# Designing a minibinder against a CxC6-like cysteine cluster protein

The target was the CxC6-like cysteine cluster associated with KDZ domain-containing protein from Agaricomycetes, possibly a single domain of it.

Target sequence: MCSMECFGDQYRGCGHYVRVYQTGITYDCKQPQCKLSSAHMHKTARNCGCNTEYADHRRVQNLFQTKCEACQIYEEELRAAEFRKLGRHRQ

Starting binder, 64 residues: SDRMIARQMAENAESFKRLRRRNPRLARRYARGMRRHVRRIYDQYPAGSEARKAMEELLREISQ

Predicted starting complex, target first:
């Protein structure tokens, strides 16, 4: 599978990589079954069913010890829901 | 291909706008890298191509 370089941040608090941007730099896989490759065997066929997607070639720009934003939001929502639940049980 | 690169550069511009809203200092650091990488591939695409147009729009966005 051909790949495209991307940059993003790694969050050690949750283990997630968050992609920020793709560079446009590609790496040719040289596989005949990949439509993105120069070695693709169906050069004239339209619907050969071969691969048409890039994989990510991930580069890490920053390594953070925290959780990513999505994980922080999720945890905040869990805490808020529990607080509302406790509040409903009180007189 | 020209259209695929154009789509990727448009997605980069949208991603950058979201990042700038939540963390402007980090966005400025990414702007430098994004500009450098666009300049490295810019000449591989014809003048007036969809890829060139999308790269130019990205460069305008990250310069704001």
């Amino acid at each position: 599978m051909c790949s495209m370089e991307c940059f993003g941040d790694q969050y050690r608090g949750c283990g997630h990589y968050v992609r920020v941007y793709q560079t446009g730099i590609t790496y040719d896989c040289k596989q005949p079954q990949c439509k993105l490759s120069s070695a693709h065997m169906h050069k004239t066929a339209r619907n050969c069913g071969c691969n048409t997607e890039y994989a990510d070639h991930r580069r890490v720009q920053n390594l953070f010890q925290t959780k990513c934003e999505a994980c922080q939001i999720y945890e905040e929502e869990l805490r808020a829901a529990e607080f509302r639940k406790l509040g409903r049980h009180r007189q | 291909s020209d259209r695929m690169i154009a789509r990727q550069m448009a997605e980069n511009a949208e991603s950058f706008k979201r990042l700038r809203r939540r963390n402007p200092r980090l966005a400025r650091r990414y702007a430098r890298g994004m500009r450098r990488h666009v300049r490295r591939i810019y000449d591989q695409y014809p003048a007036g191509s969809e890829a060139r147009k999308a790269m130019e729009e990205l460069l305008r966005e990250i310069s704001q």

All structures and effects on binding described here were predicted by computer rather than measured.

## The helices facing target residues 21 to 25

Round 1 tested Met9Asn in the binder's first helix, where methionine only grazed the target's Gln22, Thr23 and Gly24. Relative to the starting design, predicted affinity was neither raised nor lowered. Asparagine found no steady partner, and the binder's Gln8 lost its hydrogen bond to target Gln22. Neither that bond nor the methionine seemed to contribute much, and the starting sequence remained the working design.

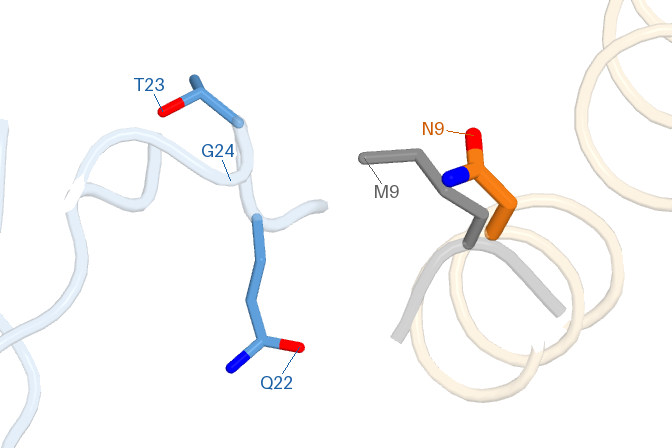
Met9Asn beside target Gln22, Thr23 and Gly24, with the old side chain in gray, the new one in orange and target residues in blue. Throughout, dashed lines are the polar contacts of just the one model drawn; the discussion ignores those that don't recur across predictions.

Round 2 made Met34Trp in the second helix, replacing a side chain that rested against target Tyr21. This seemed to hurt predicted binding severely and was dropped. The binder could no longer be placed reliably, so there were no contacts to explain the result. Possibly the rigid indole was too large for a space that flexible methionine could fit.

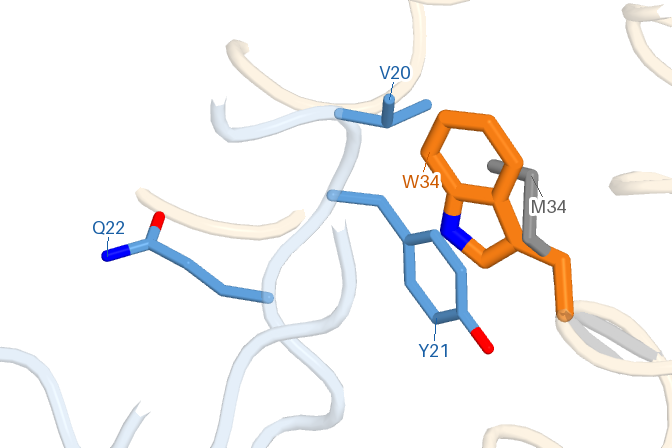
Met34Trp with target Val20, Tyr21 and Gln22.

Round 3 evaluated Tyr30Phe, also in the second helix. The tyrosine lay against the target's Phe7, Asp9, Val20, Tyr21 and Gln61, and hydrogen-bonded to Asp9 and the Gly8 backbone. The substitution greatly harmed predicted binding and was rejected. Again no trustworthy arrangement emerged, but phenylalanine lacks only the hydroxyl, which suggested that this group anchored the binder.

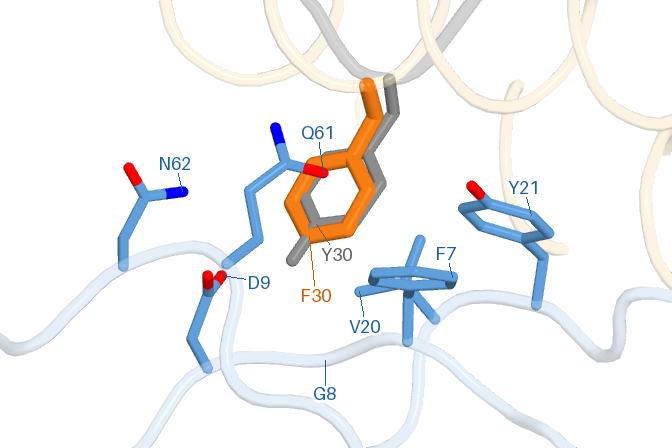
Tyr30Phe among target Phe7, Gly8, Asp9, Val20, Tyr21, Gln61 and Asn62.

In round 4, Ile41Phe replaced a second-helix residue that brushed target Thr23 and Gly24. Set against the working design, the variant was about equal in modelled binding and was not kept. The ring reached target Ile25, while the hydrogen bond from binder Gln8 to target Gln22 disappeared. Extra hydrophobic contact at this edge apparently brought little net gain.

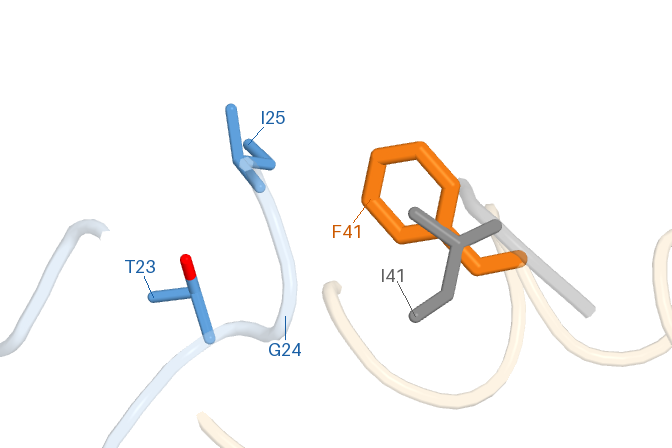
Ile41Phe near target Thr23, Gly24 and Ile25.

Round 5 introduced His37Val one turn back along that helix, where histidine touched target Phe7, Tyr21 and Thr23. Its predicted effect was to strengthen binding, and the variant became the working design. Valine kept Tyr21 and Thr23 but gave up Phe7, so broader contact was not the explanation. A compact nonpolar group may have suited this patch better than an imidazole, which is costly to bury without hydrogen-bond partners.

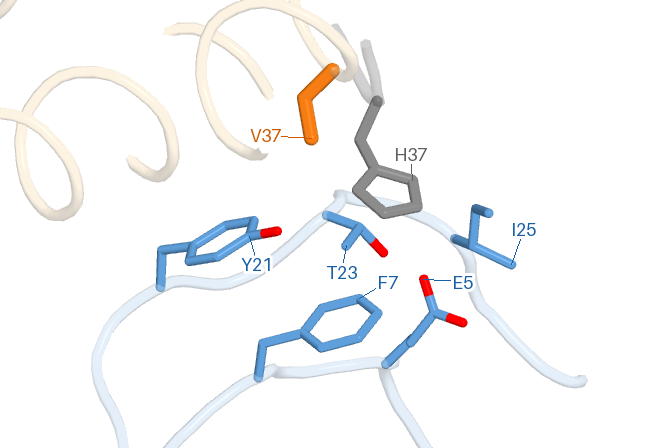
His37Val with target Glu5, Phe7, Tyr21, Thr23 and Ile25.

## The target's strands, from Met4 to Asn62

Round 6 combined Gln8Val with Arg29Glu. In the first helix, Gln8 leaned on target Met4. In the second, Arg29 hydrogen-bonded to target Asn62 and, through a backbone bond, to Gln61. Predicted binding improved over the working design, and both substitutions were carried forward. Val8 contacted target Met4 and Gln22, while Glu29 lay against Gln61 and hydrogen-bonded to it and Asn62. Valine plausibly suited the greasy methionine, and a carboxylate can accept bonds from amides, but neither substitution could be credited alone.

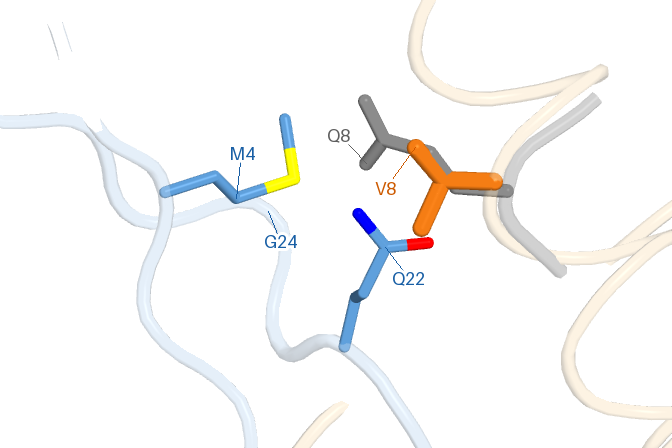
Gln8Val with target Met4, Gln22 and Gly24.

Round 7 considered Tyr30Phe in this new background, where tyrosine still bonded to target Gly8 and Asp9 and touched Phe7, Val20, Tyr21 and Gln61. Predicted affinity fell far below that of the working design, which stood. Phenylalanine retained only Val20 and Tyr21. The binder's Asn12 also left target Tyr21, and its Ser15 lost a bond to the Val20 backbone. New contacts from binder Ile5 and Ile41 to target Gly24 and Ile25 did not compensate. The hydroxyl seemed to help position both helices.

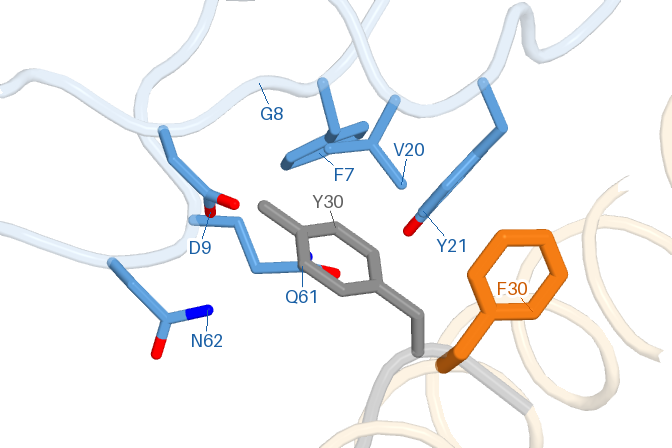
Tyr30Phe with target Phe7, Gly8, Asp9, Val20, Tyr21, Gln61 and Asn62.

Round 8 paired Glu11Tyr and Ser15Thr in the first helix. Glu11 skimmed target Gln22, and Ser15 hydrogen-bonded to the target's Val20 backbone. The pair appeared neutral for predicted binding and was set aside. Thr15 preserved the bond, as its hydroxyl allowed. Tyr11 touched target Arg19 and Gln22 and bonded to Arg19, while binder Met4 gained target Thr26 and Tyr54. The contacts did not explain why these additions brought no benefit.

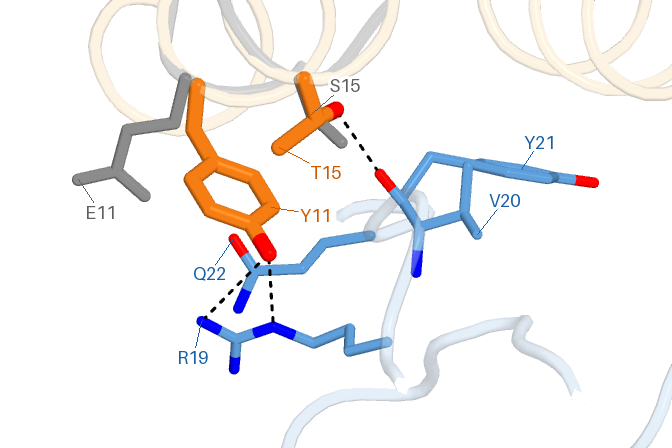
Glu11Tyr and Ser15Thr beside target Arg19, Val20, Tyr21 and Gln22.

Round 9 evaluated Val8Met, lengthening the side chain that met target Met4 and Gln22. It neither helped nor hurt modelled binding, so valine stayed. Methionine extended to target Thr23 and Gly24 as well, and binder Val37 picked up contact with target Tyr21. The wider reach may have been offset by the cost of ordering a flexible chain.

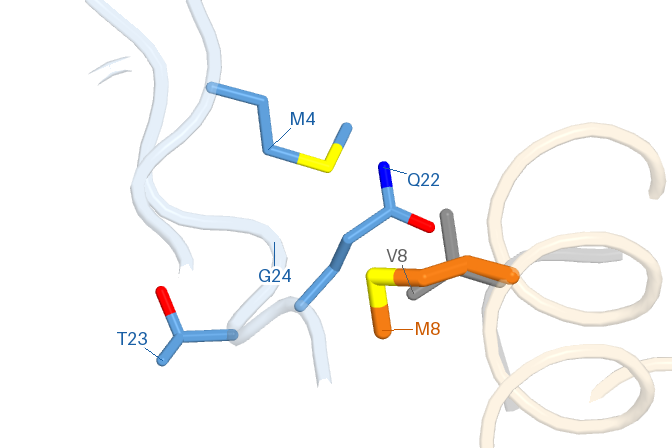
Val8Met with target Met4, Gln22, Thr23 and Gly24.

## The site around target Asp9 and Phe64

Round 10 joined Ile5Gln to Tyr30Phe. Ile5, in the first helix, hardly reached target Gly24, whereas Tyr30 held its bonds to target Gly8 and Asp9. Against the working design, predicted binding was far inferior, and the pair was discarded. Gln5 settled against Gly24, but Phe30 again kept only target Val20 and Tyr21, and binder Asn12 and Ser15 suffered the same losses as in round 7. Gains elsewhere, including a salt bridge from binder Arg40 to target Glu5, offered no rescue. Tyr30Phe alone had been enough to cause a drop like this.

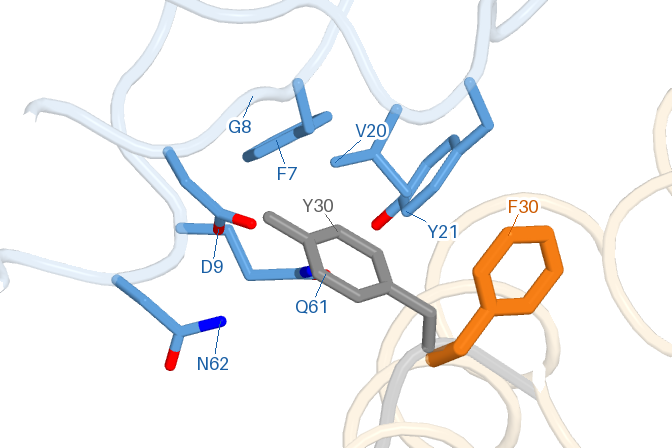
Tyr30Phe, from the double variant, among target Phe7, Gly8, Asp9, Val20, Tyr21, Gln61 and Asn62.

Round 11 tried Tyr30Leu, removing both the ring that touched target Phe7 and its neighbours and the hydroxyl that bonded to Gly8 and Asp9. The computed effect was to weaken binding, so tyrosine stayed. Leucine touched only target Val20 and Tyr21, and binder Glu29 lost its bond to target Asn62, although binder Met4, Ile5 and Ile41 gained contacts. Like phenylalanine, leucine could not supply the hydrogen bonds, the likely common cause. Why its penalty was milder was not evident from the contacts.

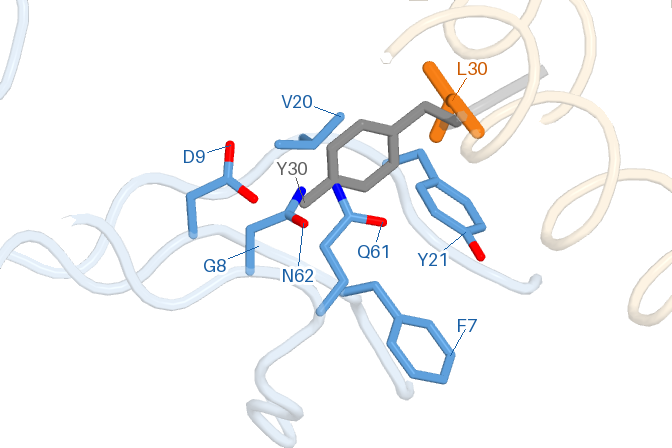
Tyr30Leu with target Phe7, Gly8, Asp9, Val20, Tyr21, Gln61 and Asn62.

Round 12 made Leu26Ala and Glu29Met in the second helix. Leu26 rested on target Phe64, and Glu29 bonded to target Gln61 and Asn62. Predicted binding deteriorated, and the working design was retained. Alanine had no lasting contact, and methionine merely brushed the two amides. The loss of hydrophobic cover, of hydrogen bonds or of both could have been responsible.

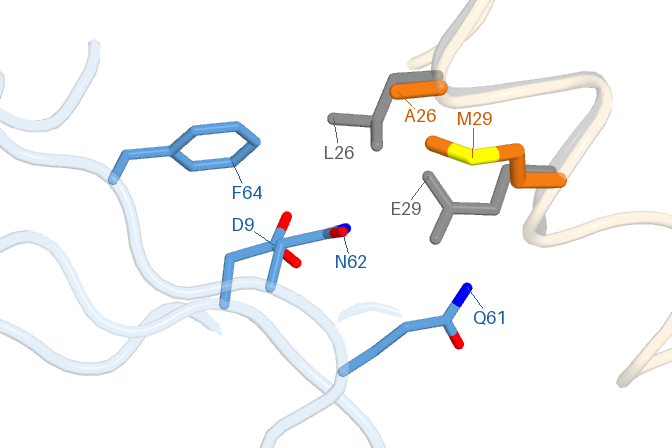
Glu29Met and Leu26Ala near target Asp9, Gln61, Asn62 and Phe64.

## The first helix beside target Gln22

Round 13 considered Val8Tyr with Glu11Ser. Val8 sat against target Met4 and Gln22, which Glu11 only skimmed. Predicted affinity was sharply lowered, and neither substitution was kept. The binder shifted on the target, leaving both new residues without steady partners. Since Glu11 had contributed little contact, the bulky ring at position 8 was the likelier cause, though it was not tested alone.

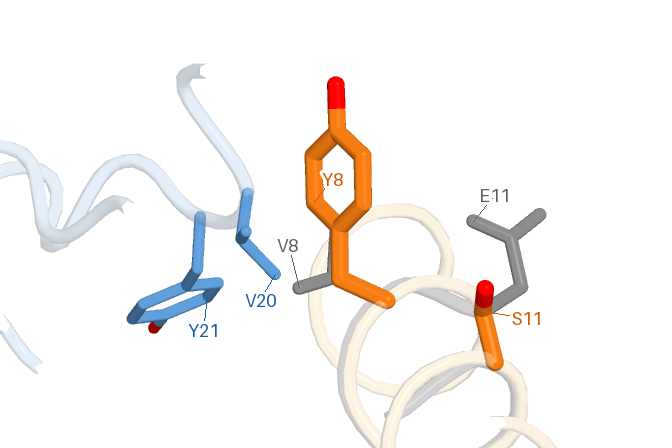
Val8Tyr and Glu11Ser with target Val20 and Tyr21, the old binder laid onto the new pose.

Round 14 coupled Val8Ile with Met9Gln. Val8 contacted target Met4 and Gln22, and Met9 lightly touched target Thr23. The pair seemed to damage predicted binding badly and was rejected. Ile8 kept valine's partners, while Gln9 bonded to target Tyr21 and the Thr23 backbone. The binder moved, gaining contacts with target Tyr54 and Glu69, but its Ser15, Leu26 and Glu29 lost their links to target Val20, Phe64 and Asn62, respectively. The new hydrogen bonds may have favored a placement that sacrificed more useful interactions.

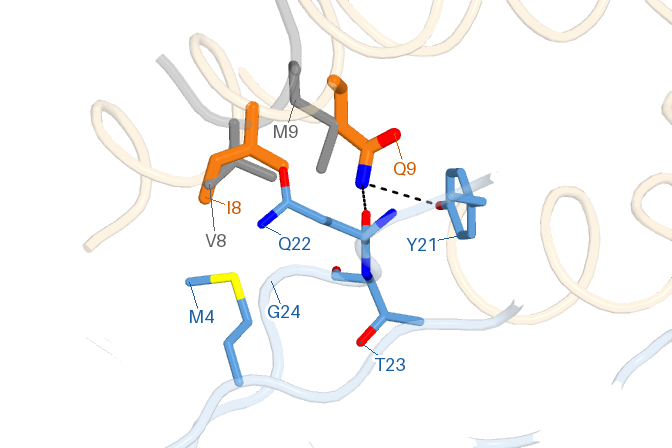
Val8Ile and Met9Gln with target Met4, Tyr21, Gln22, Thr23 and Gly24.

## The flanks of the interface

Round 15 evaluated Leu26Val, shortening the binder side chain that lay on target Phe64. It made no appreciable difference to predicted binding, and leucine stayed. Valine came only marginally within reach of target Asp9, Asn62 and Phe64, suggesting that close contact with Phe64 was not essential.

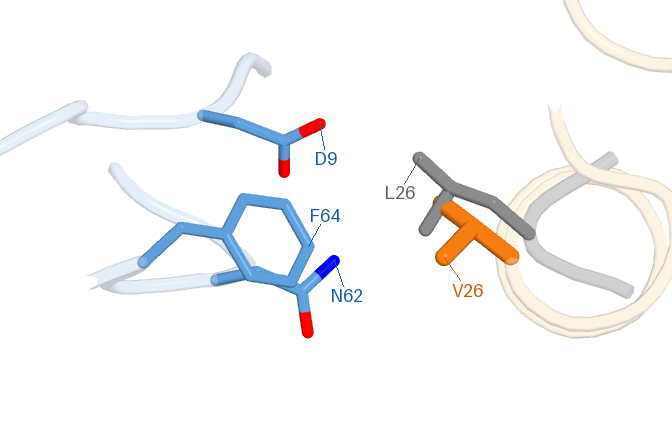
Leu26Val near target Asp9, Asn62 and Phe64.

Round 16 tested Glu29Val at the position that bonded to target Gln61 and Asn62. In modelled binding the variant was indistinguishable from the working design, which was kept. Valine still touched Gln61 but formed no hydrogen bonds, so those bonds appeared dispensable, perhaps because water could replace them. Their loss alone was therefore an unlikely explanation for round 12.

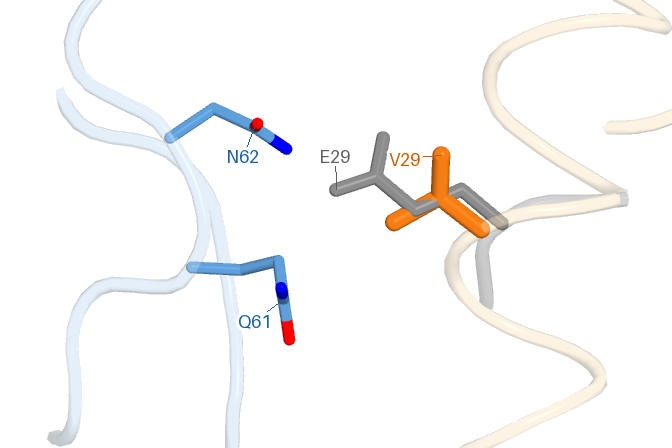
Glu29Val beside target Gln61 and Asn62.

Round 17 combined Val8Ile and Glu11Asn, at the positions contacting target Met4 and Gln22 and grazing Gln22, respectively. Together they left predicted binding essentially as it was, and they were not adopted. Ile8 preserved valine's contacts, Asn11 had no steady partner, and binder Met4 gained target Tyr54. Because isoleucine was tolerated here, Met9Gln, alone or in combination, became the likelier source of the loss in round 14.

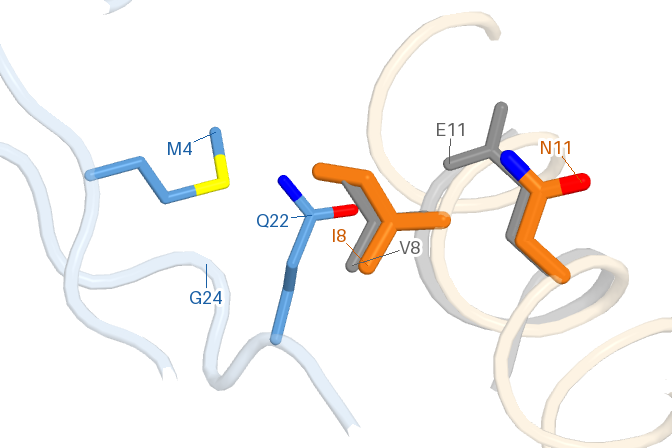
Val8Ile and Glu11Asn with target Met4, Gln22 and Gly24.

## What the target asks of a binder

The best design came from round 6 and carried Gln8Val, Arg29Glu and His37Val. It was predicted to bind far better than the start, with a confidently modelled interface.

Final sequence: SDRMIARVMAENAESFKRLRRRNPRLAREYARGMRRVVRRIYDQYPAGSEARKAMEELLREISQ

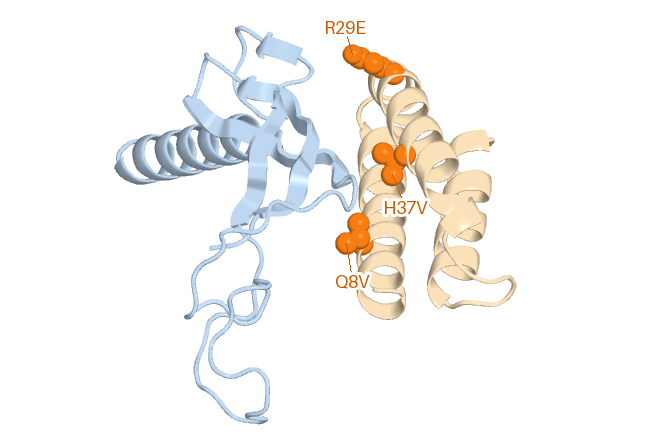
The final complex, with the target in pale blue, the binder in pale orange and side chains that differ from the start as orange spheres.

Above all, the predictions favored tyrosine at binder position 30, with its ring among target Phe7, Val20 and Tyr21 and its hydroxyl available to Asp9 and the Gly8 backbone. Around it they favored moderate nonpolar side chains: methionine at 34 against target Tyr21, valine at 37 against Thr23, and valine, isoleucine or methionine at 8 against Met4 and Gln22.

The binder's Asn12 and Ser15 bonded to the target backbone at Gln22 and Val20, and its Arg22 formed a salt bridge with target Glu69. None was tested alone, though threonine preserved the bond at 15. Binder positions 11, 26, 29 and 41 allowed some variety, but alanine at 26 together with methionine at 29 was disfavored.

The predictions argued against removing the Tyr30 hydroxyl or placing tryptophan at 34, and less certainly against tyrosine at 8 or glutamine at 9. Added contacts at the edges did not raise predicted affinity, nor did they make up for disturbing the site around Tyr30.